How can a small protein grip a surface where greasy side chains sit among polar groups and exposed backbone that water already satisfies? That is the problem at this site on a flavin reductase domain protein from Gammaproteobacteria, approached here with a 63-residue minibinder.

Target sequence: MTQSTEAAVTMFEGMRRLVSGVCVVTAVDEQGERYAMTATSVTSVSGEPPSLLVCVNQQARLHSAVSHTDFFCINVLAPQHEQVSINCASPEMASSRFTEGAWMNHSDSGVPYLSDAQSVFFCRKSQSMVYGTHTIFVGEVEQTLVAPGEPRALAYINGAYRHL

Starting binder: MKTVEEVLEEIKKNPLFRYLISKLQGKPESEIDWDEQAEKQKEHVEDLLANGFEYVNGRWVKR

Folding the sequences together gives this model.
Amino acid sequence: MTQSTEAAVTMFEGMRRLVSGVCVVTAVDEQGERYAMTATSVTSVSGEPPSLLVCVNQQARLHSAVSHTDFFCINVLAPQHEQVSINCASPEMASSRFTEGAWMNHSDSGVPYLSDAQSVFFCRKSQSMVYGTHTIFVGEVEQTLVAPGEPRALAYINGAYRHL
Amino acid sequence: MKTVEEVLEEIKKNPLFRYLISKLQGKPESEIDWDEQAEKQKEHVEDLLANGFEYVNGRWVKR
Repeated sequence: MTQSTEAAVTMFEGMRRLVSGVCVVTAVDEQGERYAMTATSVTSVSGEPPSLLVCVNQQARLHSAVSHTDFFCINVLAPQHEQVSINCASPEMASSRFTEGAWMNHSDSGVPYLSDAQSVFFCRKSQSMVYGTHTIFVGEVEQTLVAPGEPRALAYINGAYRHL
Repeated sequence: MKTVEEVLEEIKKNPLFRYLISKLQGKPESEIDWDEQAEKQKEHVEDLLANGFEYVNGRWVKR
């Protein structure tokens, strides 16, 4: 086992201790096909311009869609979206992903989004960079929807969902 | 239209790229081999240019 392989295994064990907010990244390709992928790698970048990033595995079907189009959405999940998260995390569920959840299409970009998400960030892709097996996509936020009421989060820690 | 090499030179100077790589490697910018880091972007740049994107002021813009 190489040194980098041992470091990767240890890193993944450490990551189980990190609580993460669960999001679904969505996009639509030039043919109108919709894509969704569960992600815990969403992070703010800047307030000026308002911007976020997400790390996407190069083997994910979503990767090509985000790479080759201008727009994507980040859907911050609420506790009721646990099944949506499960469906969007599995390649086997690709054909049924959009049958669960209150999906809408964003009128300006055509990108699907969850109308009852905790928040939705409508992003224009600005930068992208490859690192290892992933591409980091930076999006400038052009519109944000925020659910009314107190924040409620779907979280992920140690391989399991938590409702906050 | 910019060439792949021209885009890679612009990426090496992009402050966000430099910040993120520095943070990800745990090294100050002065200790990073920026030619090596740019080379890792080459196939991605080739793909985006081939798909109608242009690198303008540090951003990918579809024409």

Every structure and every change in binding comes from prediction, not experiment. Residues belong to the binder unless marked as the target's.

## Candidate 1

Problem: Ile21, in helix 2, rests on target Tyr131, and Phe53, in strand 1, on target His68, Thr69 and Lys125. What follows from Ile21 to Met with Phe53 to Gln?

Solution: The candidate ranks higher than the start, and both substitutions stay. Met21 adds target Met129, while Gln53 hydrogen-bonds to the target's Lys125 and His68 backbone, a backbone bond that Lys62 loses. Wider nonpolar coverage may help, but neither substitution is tested alone.

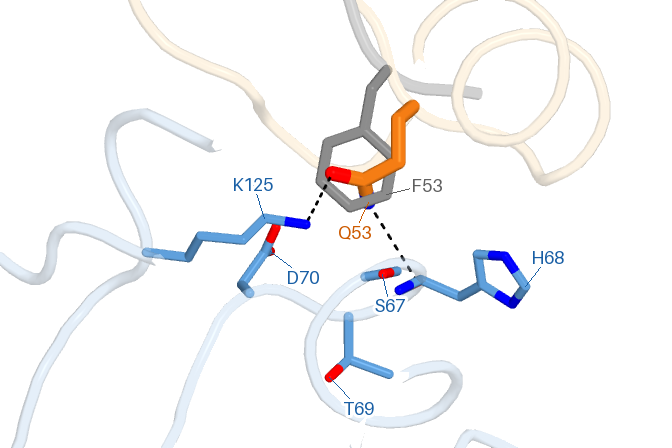
Phe53 (gray) to Gln (orange), with target residues including His68 and Lys125 in blue. The close-ups each come from a single predicted structure, whose polar contacts are dashed; only those that persist from model to model count as bonds in the text.

## Candidate 2

Problem: Met21 covers target Met129 and Tyr131, while Gln41, in helix 3, hydrogen-bonds to the target's Val130 backbone. How do Met21 to Tyr and Gln41 to Val fare?

Solution: They rank far lower than the best design so far. No reliable complex emerges; the ring may crowd the interface, and valine's side chain cannot hydrogen-bond.

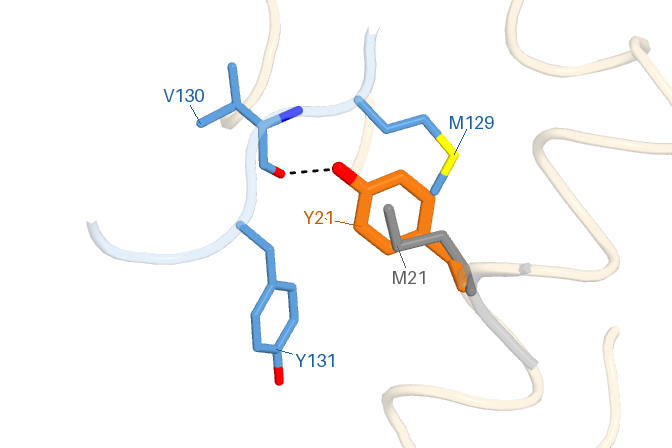
Met21 to Tyr, beside target Met129, Val130 and Tyr131.

## Candidate 3

Problem: Asn51, in helix 3, touches target His68, and Gln53 bonds to target His68 and Lys125. What about Asn51 to His with Gln53 to Met?

Solution: Binding is predicted to tighten, and both carry forward. His51 lies against target His68, Met53 against target His68 and Thr69, and Lys62 regains its backbone bond. Packing here may be worth more than glutamine's hydrogen bonds.

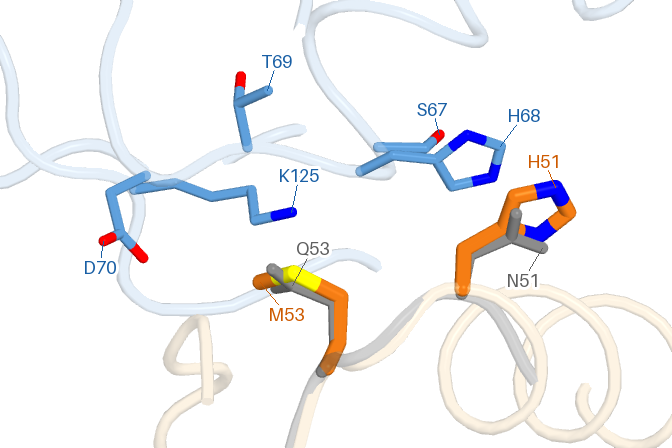
Gln53 to Met and Asn51 to His, near target His68 and Thr69.

## Candidate 4

Problem: Leu20 and Met21 both meet target Met129, and Met21 also target Tyr131. What happens with Leu20 to Val and Met21 to Val?

Solution: The pair ranks far lower. The binder cannot be placed with confidence, perhaps because adjacent valines fall short of the nonpolar patch and favor a helix less.

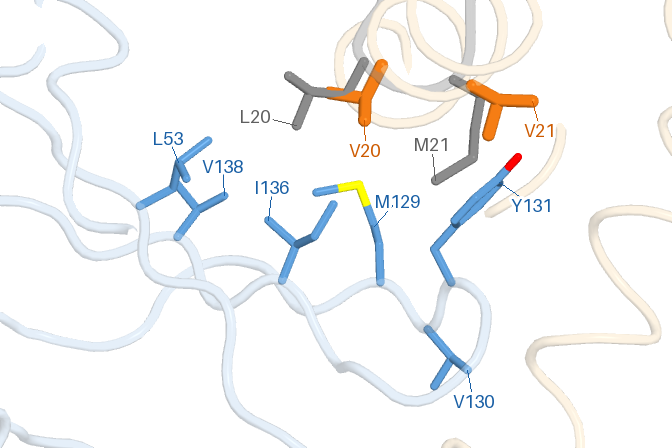
Leu20 to Val and Met21 to Val, near target Met129 and Tyr131.

## Candidate 5

Problem: His44, in helix 3, hydrogen-bonds to target Ser128 and touches target Val130. Trp60, in strand 2, pairs backbones with target Ser126 and leans on target Gln127. What do His44 to Gln and Trp60 to Ser do?

Solution: Predicted binding is far weaker, with no dependable arrangement to inspect. Removing both rings plausibly strips support from the interface along the target strand.

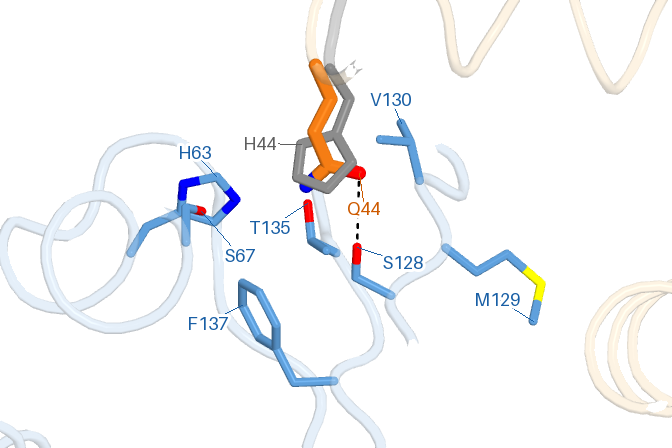
His44 to Gln, facing target Ser128 and Val130.

## Candidate 6

Problem: Leu16, in helix 2, touches target Gln127 and Val138; Trp34, in helix 3, has no lasting target contact. How about Leu16 to Ala with Trp34 to Phe?

Solution: This ranks lower. Ala16 no longer reaches target Val138, Asn14 loses its hydrogen bond to target Gln127, and Phe34 remains uninvolved. Reduced coverage may be responsible, though position 34 could affect the fold.

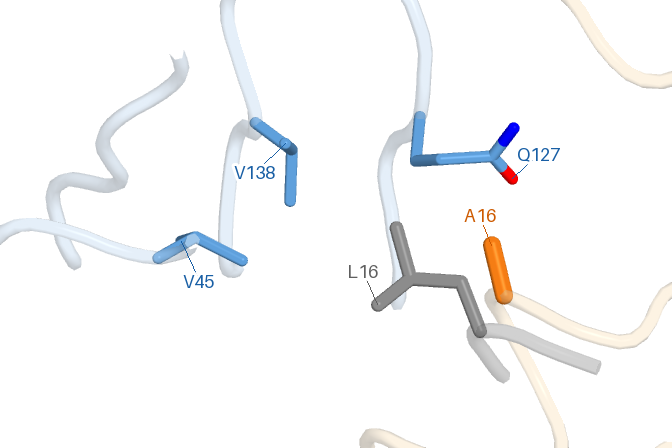
Leu16 to Ala, near target Gln127 and Val138.

## Candidate 7

Problem: Leu24, in helix 2, meets target Tyr131, and Leu48, in helix 3, meets target Ser67. What comes of Leu24 to Tyr with Leu48 to Ala?

Solution: The candidate is predicted to bind far more weakly. Tyr24 shifts to target Ile136 and Ala48 loses contact. Giving up the leucine packing apparently outweighs a new hydrogen bond from Trp60 to target Ser128.

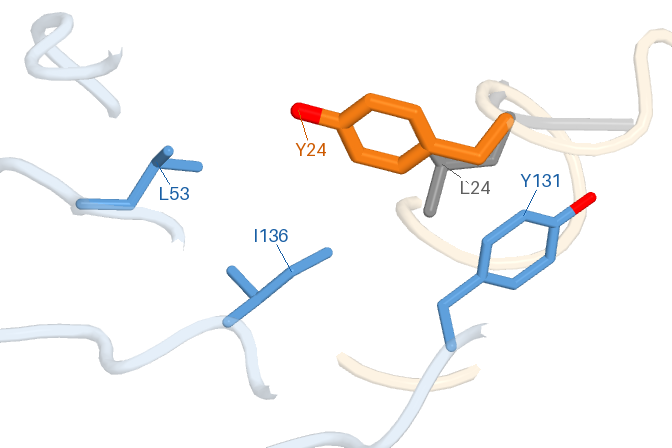
Leu24 to Tyr, beside target Tyr131 and Ile136.

## Candidate 8

Problem: Loop residue Asn14 hydrogen-bonds to target Gln127, and Leu16 contacts target Gln127 and Val138. Where do Asn14 to His and Leu16 to His rank?

Solution: Far lower, and without a trustworthy complex. Rigid, polar rings may reproduce neither the amide's geometry nor leucine's greasy surface.

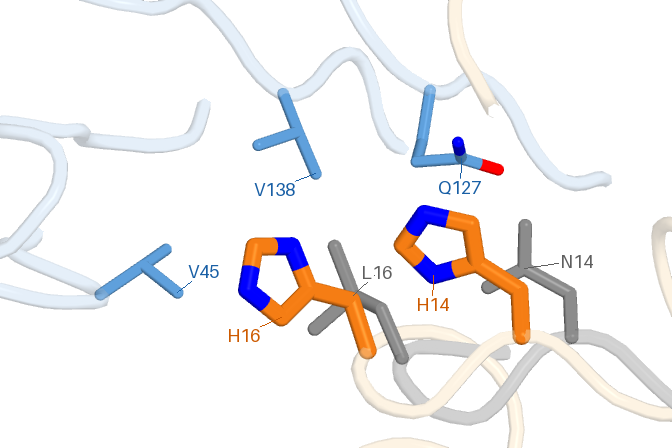
Leu16 to His and Asn14 to His, near target Gln127 and Val138.

## Candidate 9

Problem: In helix 2, Tyr19 lacks a steady target partner, while Leu20 touches target Met129. What results from Tyr19 to Lys with Leu20 to Ile?

Solution: The design ranks higher and keeps both. Ile20 still meets target Met129, and Lys19 has no steady partner either, so the contacts leave the gain unexplained.

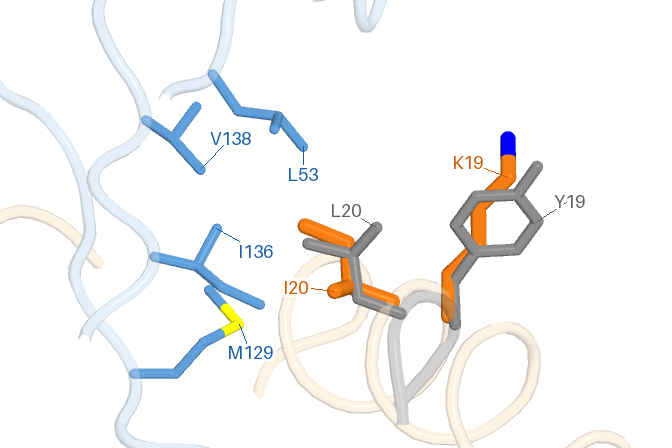
Leu20 to Ile and Tyr19 to Lys, with target Met129, Ile136 and Val138.

## Candidate 10

Problem: Met53 lies against target His68 and Thr69. What does Met53 to Gln do alone?

Solution: Predicted binding weakens. Gln53 hydrogen-bonds to target Lys125 but gives up that packing, and Lys62 loses its bond to the target's His68 backbone. This suggests that methionine contributes to the gain in candidate 3.

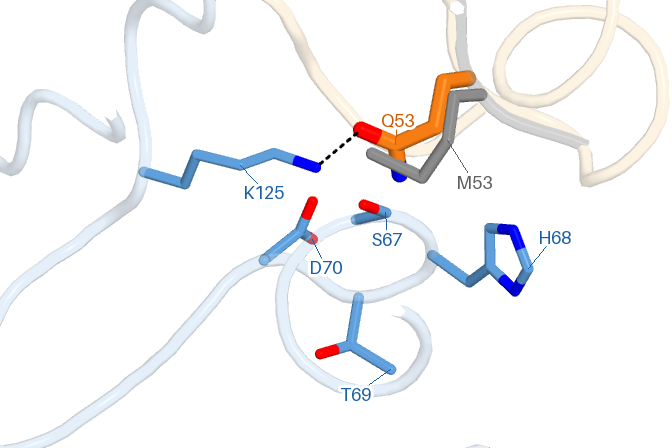
Met53 to Gln, near target His68, Thr69 and Lys125.

## Candidate 11

Problem: Leu24 rests on target Tyr131. How does Leu24 to Val compare?

Solution: It is predicted to bind more tightly and becomes the best design so far. Val24 keeps the contact and Gln25 joins it, although Leu16 leaves target Val138. The shorter side chain may let the helix settle against the ring.

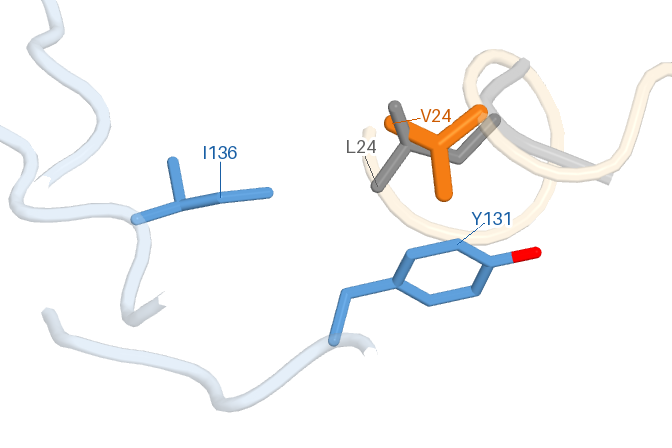
Leu24 to Val, beside target Tyr131 and Ile136.

## Candidate 12

Problem: Loop residue Gly58 grazes target Ser126 and Gln127. Lys62, in strand 2, forms a salt bridge with target Glu30 and hydrogen-bonds to target His68 and Asp70. What about Gly58 to Pro with Lys62 to Ala?

Solution: The pair ranks far lower. Neither new residue holds the target, and Trp60 loses its backbone pairing with target Ser126. Losing the salt bridge and strand pairing probably outweighs contacts gained by Leu16, His51 and Tyr55.

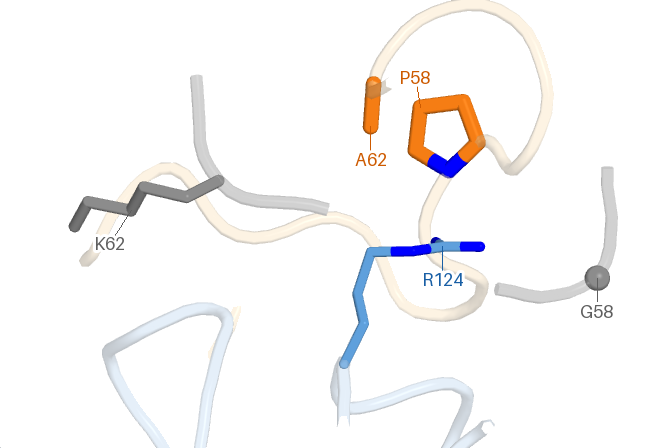
Lys62 to Ala and Gly58 to Pro, with target Arg124 and the old binder overlaid on the new pose.

## Candidate 13

Problem: Leu48 touches target Ser67, and Met53 target His68 and Thr69. What follows from Leu48 to Ala with Met53 to Trp?

Solution: Far weaker binding is predicted. Trp53 extends to target Asp70 and Lys125, but Ala48 loses contact and Lys62 its hydrogen bonds to target His68 and Asp70. The bulky ring may intrude, though Ala48, shared with candidate 7, is also suspect.

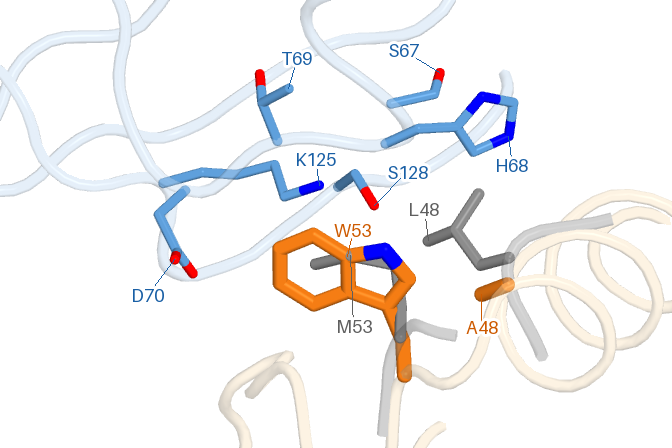
Met53 to Trp and Leu48 to Ala, near target Ser67, His68 and Asp70.

## Candidate 14

Problem: Lys62 pairs its charge with target Glu30 and bonds to target His68 and Asp70. What does Lys62 to Tyr change?

Solution: The candidate ranks lower. Tyr62 touches target Glu30 and Thr69, and its backbone still bonds to target Asp70. The missing salt bridge and bond to target His68 likely explain the drop.

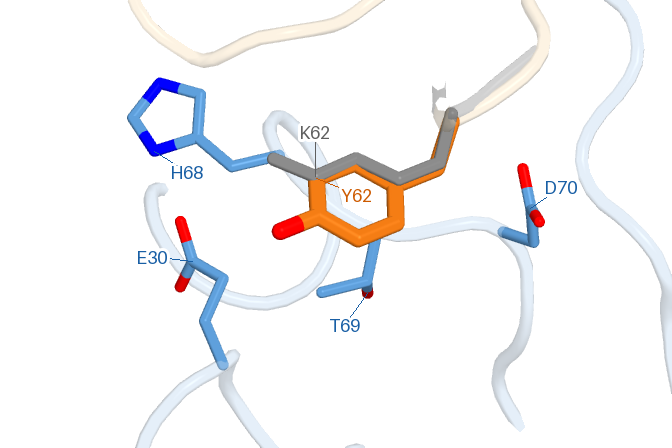
Lys62 to Tyr, near target Glu30, Thr69 and Asp70.

## Candidate 15

Problem: His44 hydrogen-bonds to target Ser128 and sits against target Val130. How does His44 to Tyr fare?

Solution: It is predicted to bind more weakly. Tyr44 also reaches target His63, Ser67 and Thr135, moving its hydrogen bond to that serine, while Asp47 and Lys62 lose contacts with target His68. The larger ring may nudge helix 3 out of place.

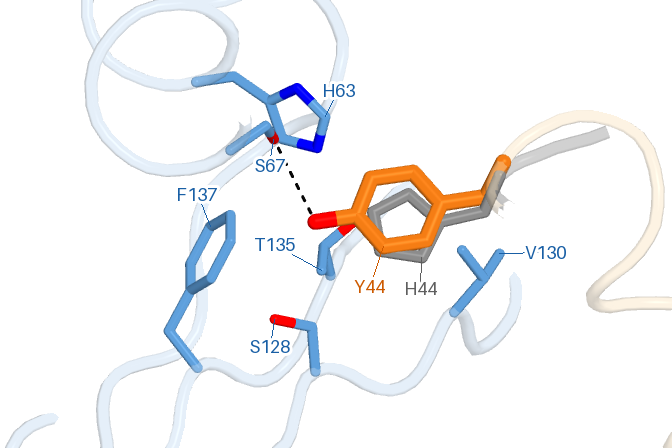
His44 to Tyr, among target His63, Ser67, Ser128 and Val130.

## Candidate 16

Problem: Tyr55, in strand 1, brushes target Gln127, and Lys62 engages target Glu30, His68 and Asp70. What happens with Tyr55 to Ala and Lys62 to Ile?

Solution: They rank far lower. Ile62 contacts target Thr69 and Asp70, Ala55 has no steady partner, and Met53 leaves target Thr69. The lost charge probably hurts again, and removing the tyrosine may loosen the binder's strands.

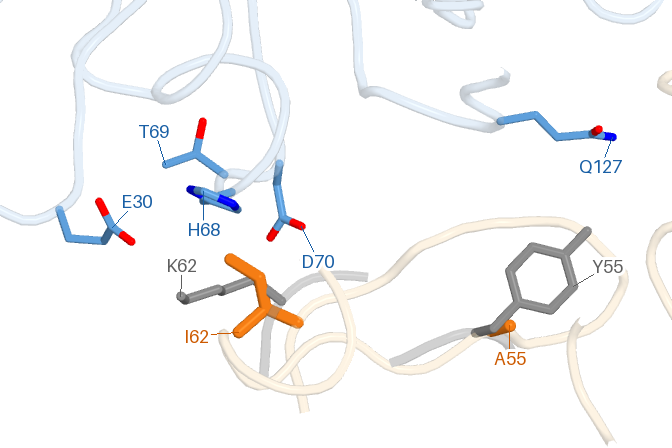
Lys62 to Ile and Tyr55 to Ala, with target Glu30, Asp70 and Gln127.

## Candidate 17

Problem: Phe17, in helix 2, lies on target Met129. What does Phe17 to Ile bring?

Solution: Tighter binding is predicted, and the substitution stays. Ile17 touches target Gln127 as well as Met129, suggesting that a branched side chain fits here better than a flat ring.

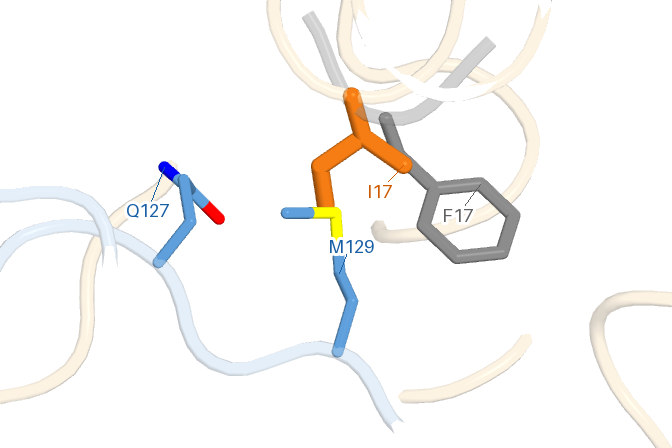
Phe17 to Ile, beside target Gln127 and Met129.

## What this target wants

Candidate 17 is the best overall and ranks far higher than the start. It carries Ile17, Lys19, Ile20, Met21, Val24, His51 and Met53.

Final binder: MKTVEEVLEEIKKNPLIRKIMSKVQGKPESEIDWDEQAEKQKEHVEDLLAHGMEYVNGRWVKR

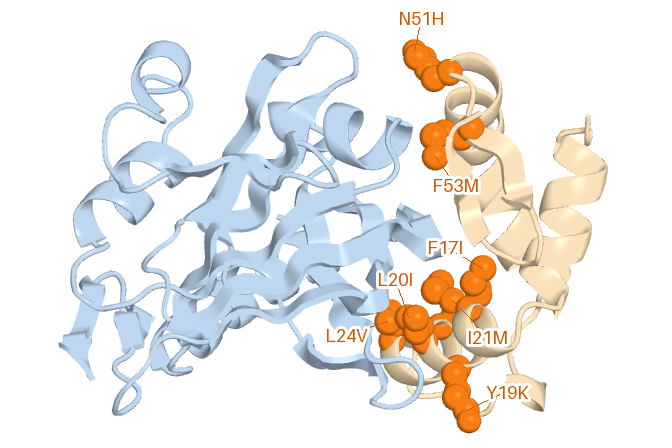
The final complex, with the target pale blue, the binder pale orange and side chains that differ from the start as orange spheres.

The predictions favor nonpolar, nonaromatic side chains over target Met129 and Tyr131: isoleucine at 17 and 20, long methionine at 21 and compact valine at 24. Along the target strand from Ser126 to Val130, they favor keeping the hydrogen bonds of Gln41, His44 and the Trp60 backbone, with Arg59 paired to target Glu140 nearby. Around target His68, the preferred design has Asp47, His51 and methionine rather than glutamine at 53, while positively charged Lys62 meets target Glu30.

The predictions argue against uncharged residues at 62 and tyrosine at 44. Less certainly, because they appear only in paired substitutions, alanine at 48, proline at 58 and replacements for Leu16 or Trp60 are also best avoided. Touching more of the target appears to be a poor trade when it costs established hydrogen bonds.